# Reading binder mutations against a HEPN domain-containing protein

Target, a HEPN domain-containing protein or one domain of it: MKLQDTGGRFMRNKELVNDWIKRAKSNLERAKAGRISQDVLYEDLCFDAQQCVEKSLKSLLVSLDVEFPWKHDIDVLFGLISKSGIKIPDDLKSAVILTRYAVHTRYPGLAEPVSEEDYQEALALAGKVFNWALKILREDKE

Starting minibinder, 75 residues: NADEEASRLRVNALRLIVEHQIEKIRRLLRRASSEDEKEEVRRQHIPPVEFFADHTRPKDEALYRRFLREIDALR

Backbone model:
């Protein structure tokens, strides 16, 4: 009776964590695919990289049972994770530069050109954050 | 002091974004082969960095003024 309610909630949180990771992985894999046609813009791939970071951090917050606002930037998500006692490696904190790629959809006049060099940088940062999130999620289960 | 820590994190994030963009603009200007190309780099890239730099002013006036000087040097 009470255990079923608790088990249901626990399984839903675990399912939600896995769903966020699945979505983050999907963004990472699209970014990794690169420009599969010349109509694919580097800014689209960098947006996918930014989404991978955002969703990776949300998966951690769900696993920690930490609520987060509907909309917020990468630095806010990092802050909530740090407040929960998880140390964020210094080399991952630079992922906040990917915030620019989400701004393109809100403020089109502020979209700077995105180069292949920018794309490779964004892809590398997204991969690092994703892998770090997976590592933390595995440690919490131990 | 959660509000104070959140403010420090936001200012640090803005600092990283602006510093990254300024260095990118410097590289683009160094690689530009004509004055027309340099002017196009400025037109395309300065307004975005000004946007993020402006957000530093309420939290860290000294950082904001530093960024204004660095951005002016790109012109």
């Amino acid at each position: 009776m009470k255990l079923q309610d608790t088990g249901g909630r626990f399984m839903r949180n675990k399912e939600l964590v896995n769903d966020w990771i699945k979505r983050a992985k999907s963004n990472l894999e699209r970014a990794k695919a690169g420009r599969i046609s010349q109509d694919v813009l580097y800014e689209d791939l960098c947006f996918d990289a930014q989404q991978c970071v955002e969703k990776s951090l949300k998966s951690l917050l769900v696993s920690l049972d930490v609520e987060f606002p509907w909309k917020h930037d990468i630095d806010v998500l990092f802050g909530l994770i740090s407040k929960s006692g998880i140390k964020i490696p210094d080399d991952l904190k630079s992922a906040v530069i990917l915030t620019r790629y989400a701004v393109h959809t809100r403020y089109p006049g502020l979209a700077e050109p995105v180069s292949e060099e920018d794309y490779q940088e964004a892809l590398a940062l997204a991969g690092k954050v994703f892998n770090w999130a997976l590592k933390i999620l595995r440690e919490d289960k131990e | 002091n959660a509000d104070e820590e959140a403010s420090r994190l936001r200012v640090n994030a803005l600092r990283l974004i602006v510093e990254h963009q300024i260095e990118k603009i410097r590289r683009l200007l160094r690689r530009a082969s004509s004055e027309d190309e340099k002017e196009e780099v400025r037109r395309q890239h300065i307004p975005p960095v000004e946007f993020f730099a402006d957000h530093t002013r309420p939290k860290d006036e000294a950082l904001y003024r530093r960024f204004l000087r660095e951005i002016d040097a790109l012109r």

The target site combined an acidic patch (D73, D75), nonpolar side chains around R100 (V96, I97, V103), a loop running through L110, E112 and P113, and an acidic helical stretch (E117, D118, E121). All structures and binding effects described here were computed, not measured. Each round mutated the template, meaning the best binder so far.

## Round 1: H20Y/F51L

Binder H20, in helix 2, lay against target I97 and hydrogen-bonded to E121, while F51, in helix 3, touched target Y107 and L110. The binder bearing H20Y/F51L was predicted to engage the target far less tightly than the template. No reliable placement emerged. A lost hydrogen bond or reduced aromatic packing could have been responsible.

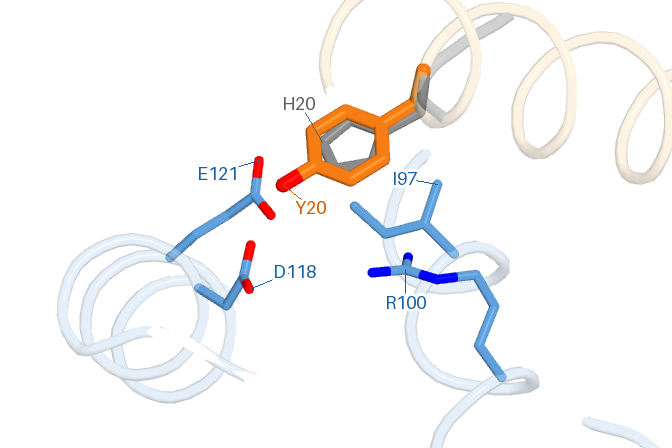
H20Y overlaid on the template's pose, with the old side chain gray, the new one orange and target I97, R100, D118 and E121 blue. Throughout, dashed lines are the polar contacts of just the one model drawn; the discussion ignores those that don't recur across predictions.

## Round 2: R10M/F51S

Binder R10, in the loop before helix 2, formed salt bridges with target D73 and D75, and F51 covered target Y107 and L110. Following R10M/F51S, predicted binding was greatly reduced. The binder's position became uncertain, and the effects of removing the charge and the ring could not be separated.

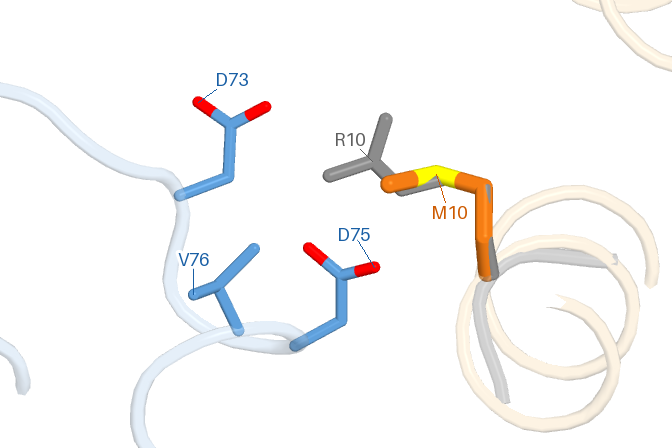
R10M overlaid near target D73, D75 and V76.

## Round 3: R10D

This mutation reversed the charge that paired with target D73 and D75. When R10D was modeled, the complex was stabilized, and the variant became the template.

D10 made a backbone hydrogen bond to target D73 and rested on D75 and V76. Binder L9 gained target D73 and T99, and binder N12 hydrogen-bonded to target D75, although binder A13 and I17 lost some packing. A shorter side chain may have let the loop settle well enough to outweigh the like charges.

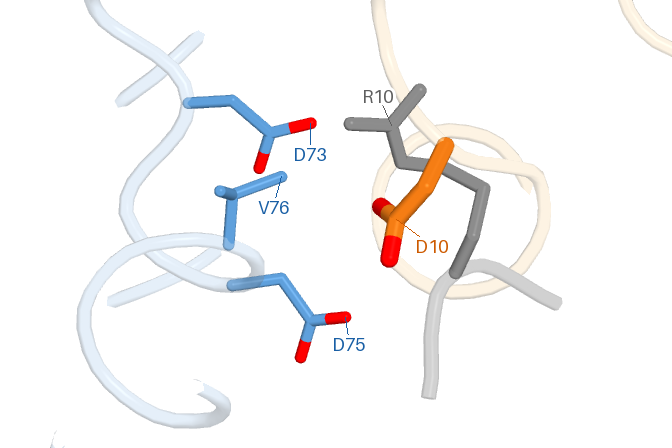
R10D beside target D73, D75 and V76.

## Round 4: I17R

Binder I17, in helix 2, leaned on target R100. I17R produced much weaker predicted binding, with no dependable bound arrangement. A long, positive side chain probably fitted poorly beside the target's own arginine.

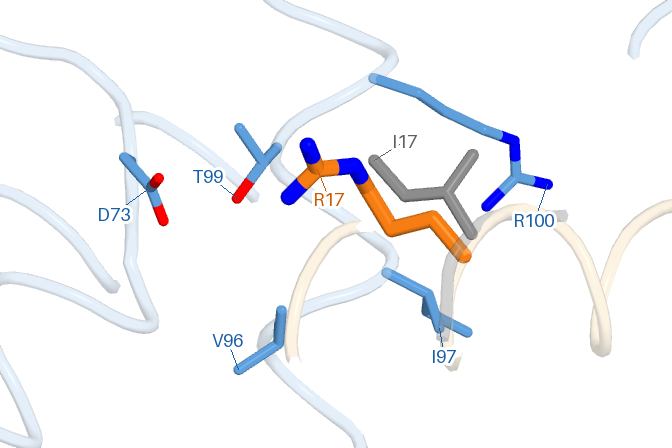
I17R overlaid near target V96, I97, T99 and R100.

## Round 5: R57K

Binder R57, in helix 3, had no lasting contact with the target. The computed verdict on R57K was improved binding, and the mutation was carried forward. The lysine also made no persistent contact, so the interface did not explain the gain.

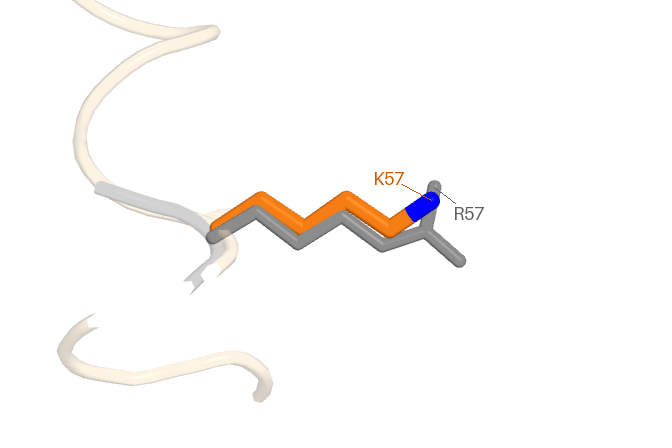
R57K, with no target residue close enough to draw.

## Round 6: A13R/R31A

In helix 2, A13 grazed target D73, D75 and V96, and R31 formed a salt bridge with target E117. The double mutant was predicted to hold the target far less tightly than the template, and could not be placed with confidence. Crowding at position 13, loss of the salt bridge, or both may have contributed.

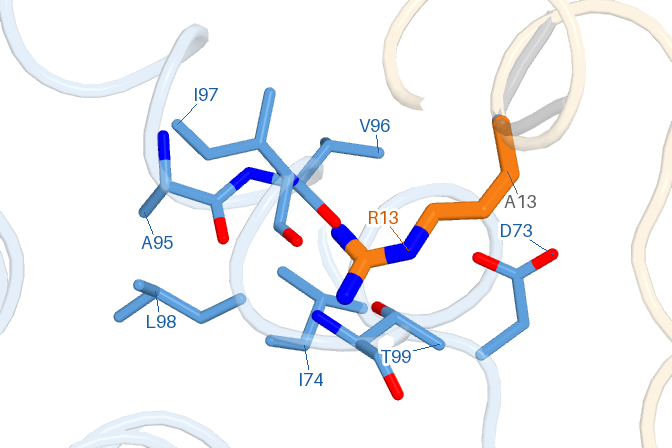
A13R overlaid near target D73, V96 and T99.

## Round 7: D10Y/F52Y

Binder D10 contacted target D73 and D75, while F52, in helix 3, sat against target R100, V103 and H104. After D10Y/F52Y, computed binding fell sharply, leaving no clear binding mode. The loop may have lacked room for a ring, or the added hydroxyl at position 52 may have been costly to bury.

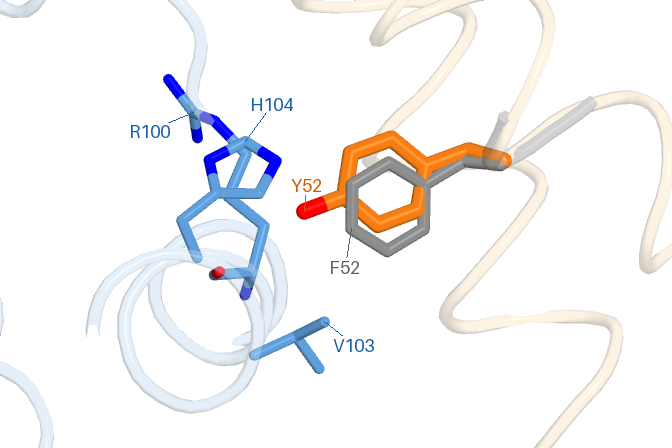
F52Y overlaid near target R100, V103 and H104.

## Round 8: H45I

Binder H45, in helix 3, rested on target P113. When H45I was modeled, the complex was destabilized. Isoleucine only brushed the proline, suggesting that a branched side chain matched it less well than the flat histidine ring.

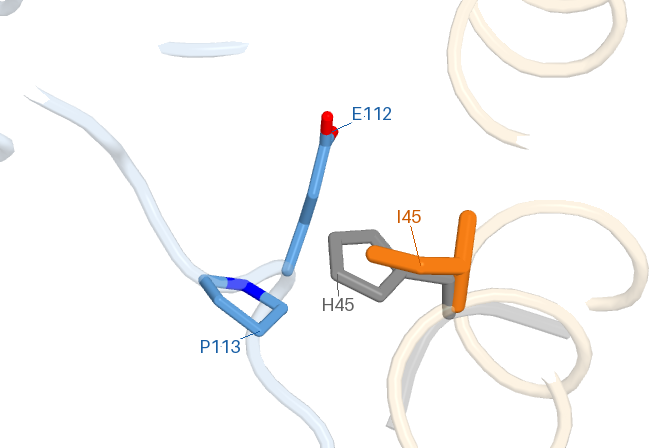
H45I beside target E112 and P113.

## Round 9: E5H/K24T

Binder E5, in helix 1, paired with target R106. K24, in helix 2, formed salt bridges with target E112 and D118 and hydrogen-bonded to the P113 backbone. E5H/K24T gave far weaker predicted binding and no trustworthy complex. Lost charge pairing was a plausible cause, though neither mutation was tested alone.

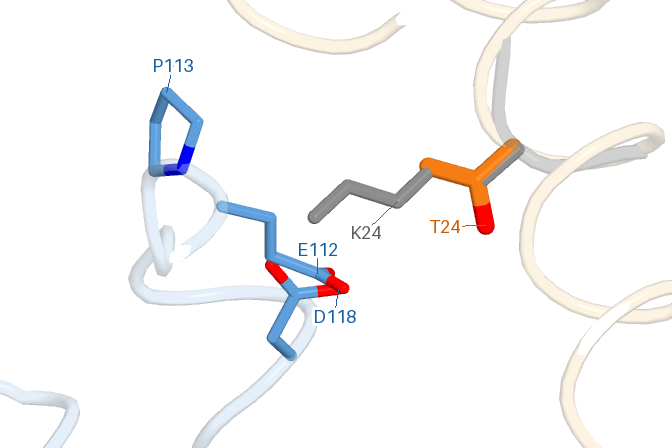
K24T overlaid near target E112, P113 and D118.

## Round 10: L9Y/F51W

The binder's loop residue L9 touched target D73 and T99, and F51 touched target L110. The predicted verdict on L9Y/F51W was worsened binding.

Both larger rings kept those partners and added target V103, and binder H45 and P48 gained packing on the target loop. However, binder K24 lost its salt bridge to target E112. The added bulk may have shifted the binder, at a cost the extra packing did not repay.

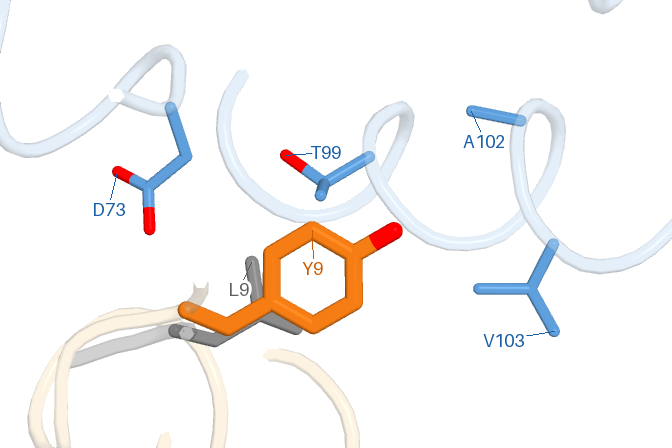
L9Y beside target D73, T99, A102 and V103.

## Round 11: D10L/R31H

Binder D10 made its backbone hydrogen bond to target D73, and R31 paired with target E117. The binder bearing D10L/R31H was expected to engage far less tightly than the template. Its placement was unresolved. Leucine may have suited the acidic patch poorly, and the shorter, mostly neutral histidine was unlikely to preserve the salt bridge.

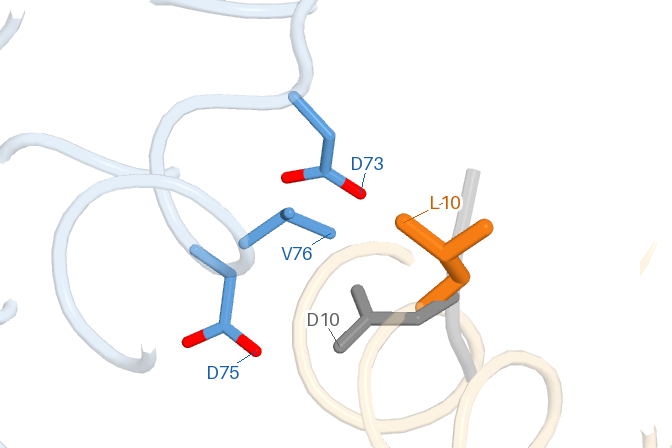
D10L overlaid near target D73, D75 and V76.

## Round 12: H45L

The template's H45 still lay on target P113. Following H45L, modeled binding was greatly reduced. Leucine reached both E112 and P113 of the target, but binder D10 and N12 lost their packing on target D75. Replacing the ring may have tilted the binder, disturbing contacts elsewhere in the site.

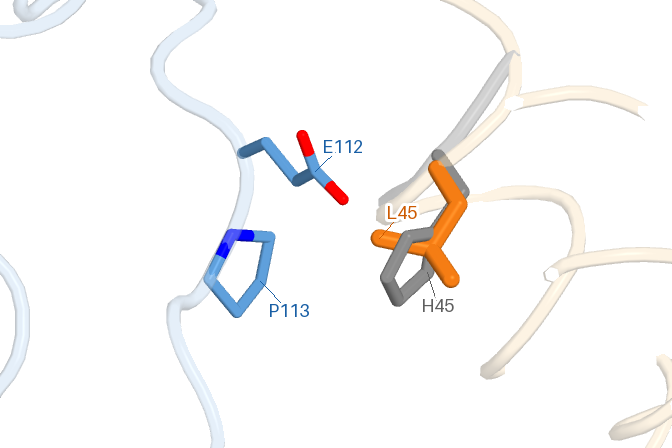
H45L beside target E112 and P113.

## Round 13: Y64H

Binder Y64, in helix 4, had no regular partner on the target. When Y64H was modeled, the complex was essentially unaffected, and the template was kept. Histidine found no partner either, consistent with a position outside the interface.

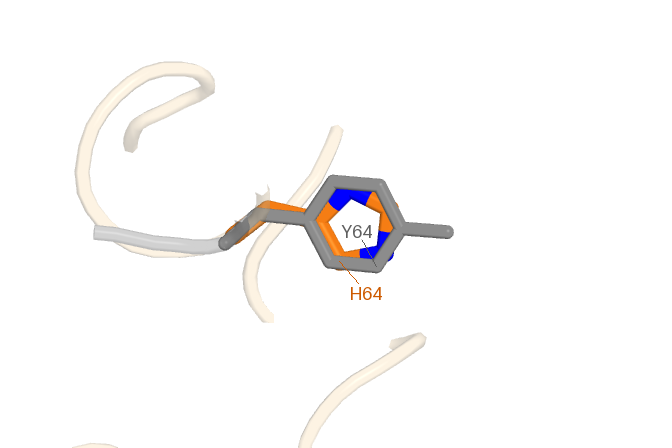
Y64H, with no target residue close enough to draw.

## Round 14: E5Y/A13M

Binder E5 formed a salt bridge with target R106, while A13 only skimmed target D73, D75 and V96. E5Y/A13M produced much weaker computed binding.

Y5 now lay on target T99 and V103, and M13 pressed against target D73, D75, V96 and T99. Binder H45 and P48 also gained contacts, but the salt bridge was gone and D10 lost its hold on target D73 and D75. The new packing probably displaced more useful polar interactions.

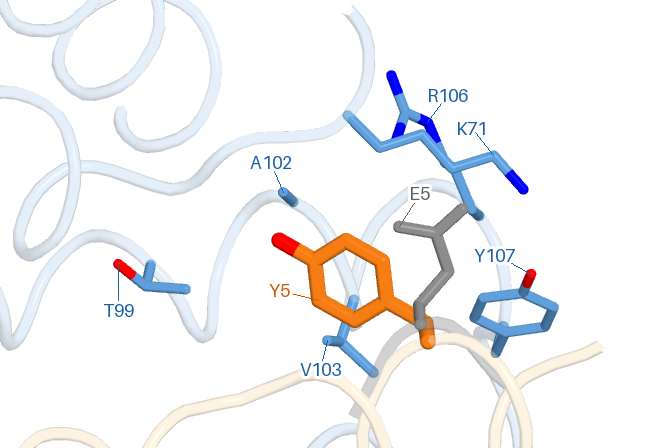
E5Y beside target T99, V103 and R106.

## Round 15: D10S/Q44E

Binder D10 held a negative charge close to target D73 and D75, and Q44, in helix 3, touched target P113. The computed verdict on D10S/Q44E was improved binding, and both mutations entered the template.

S10 kept the backbone hydrogen bond and added hydrogen bonds to both target aspartates, while E44 made only glancing contact with target A111 and P113. Trading repulsion for a small hydrogen-bond donor offered a likely explanation, but the share of each mutation remained unknown.

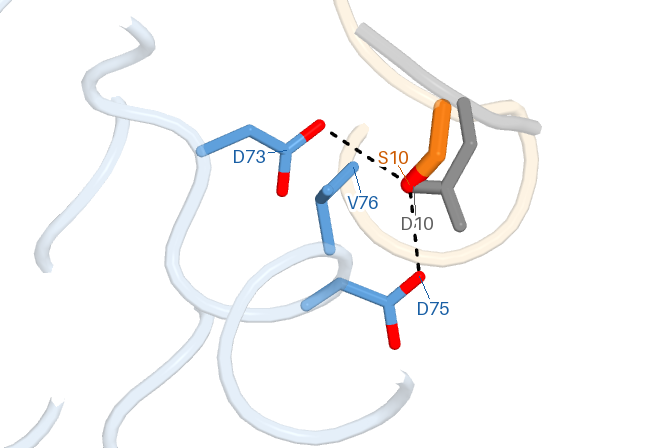
D10S beside target D73, D75 and V76.

## Round 16: I17E

Binder I17 nestled against target I97 and R100. With I17E, the binder was predicted to engage far less tightly than the template, and no convincing complex was found. Since both charges had fared badly here, the position probably depended on nonpolar packing.

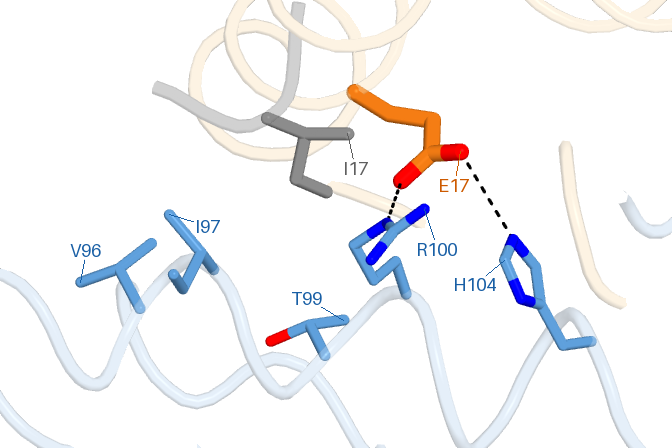
I17E near target V96, I97, R100 and H104.

## What the predictions favor

The best design came from round 15. It differed from the start by R10S/Q44E/R57K and was predicted to bind far better, with a confidently modeled interface.

Final binder: NADEEASRLSVNALRLIVEHQIEKIRRLLRRASSEDEKEEVRREHIPPVEFFADHTKPKDEALYRRFLREIDALR

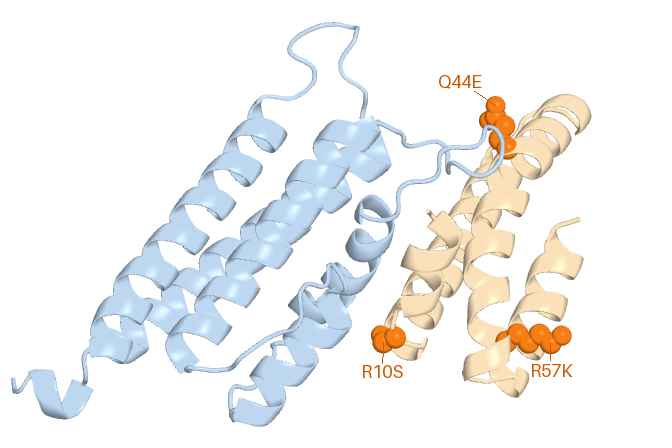
The final complex, with the target pale blue, the binder pale orange and the side chains of R10S/Q44E/R57K as orange spheres.

At the target's D73 and D75, the predictions favor a short, polar residue at binder position 10. Serine served in the best design, flanked by L9 and the hydrogen-bonding N12. Across the middle of the site they favor nonpolar packing, with binder L16 and I17 on target V96, I97 and R100, and binder F51 and F52 around target V103. Along the target loop, binder P48 supplies packing, and histidine at 45 is preferred over isoleucine or leucine. The target's E112, E117, D118 and E121 are met by hydrogen bonds from binder H20 and Q21 and positive charges from K24, R27 and R31. Several of these roles rest on modeled contacts or paired mutations alone, and the preference for lysine at 57 remains unexplained.

The predictions argue against charge at binder position 17 and branched aliphatic residues at 45. Less certainly, they disfavor bulk at 9, 10 and 13 and removal of the charges at 5, 24 and 31. Extra packing brought no predicted benefit when it came at the expense of the binder's hold on target D73, D75 or E112.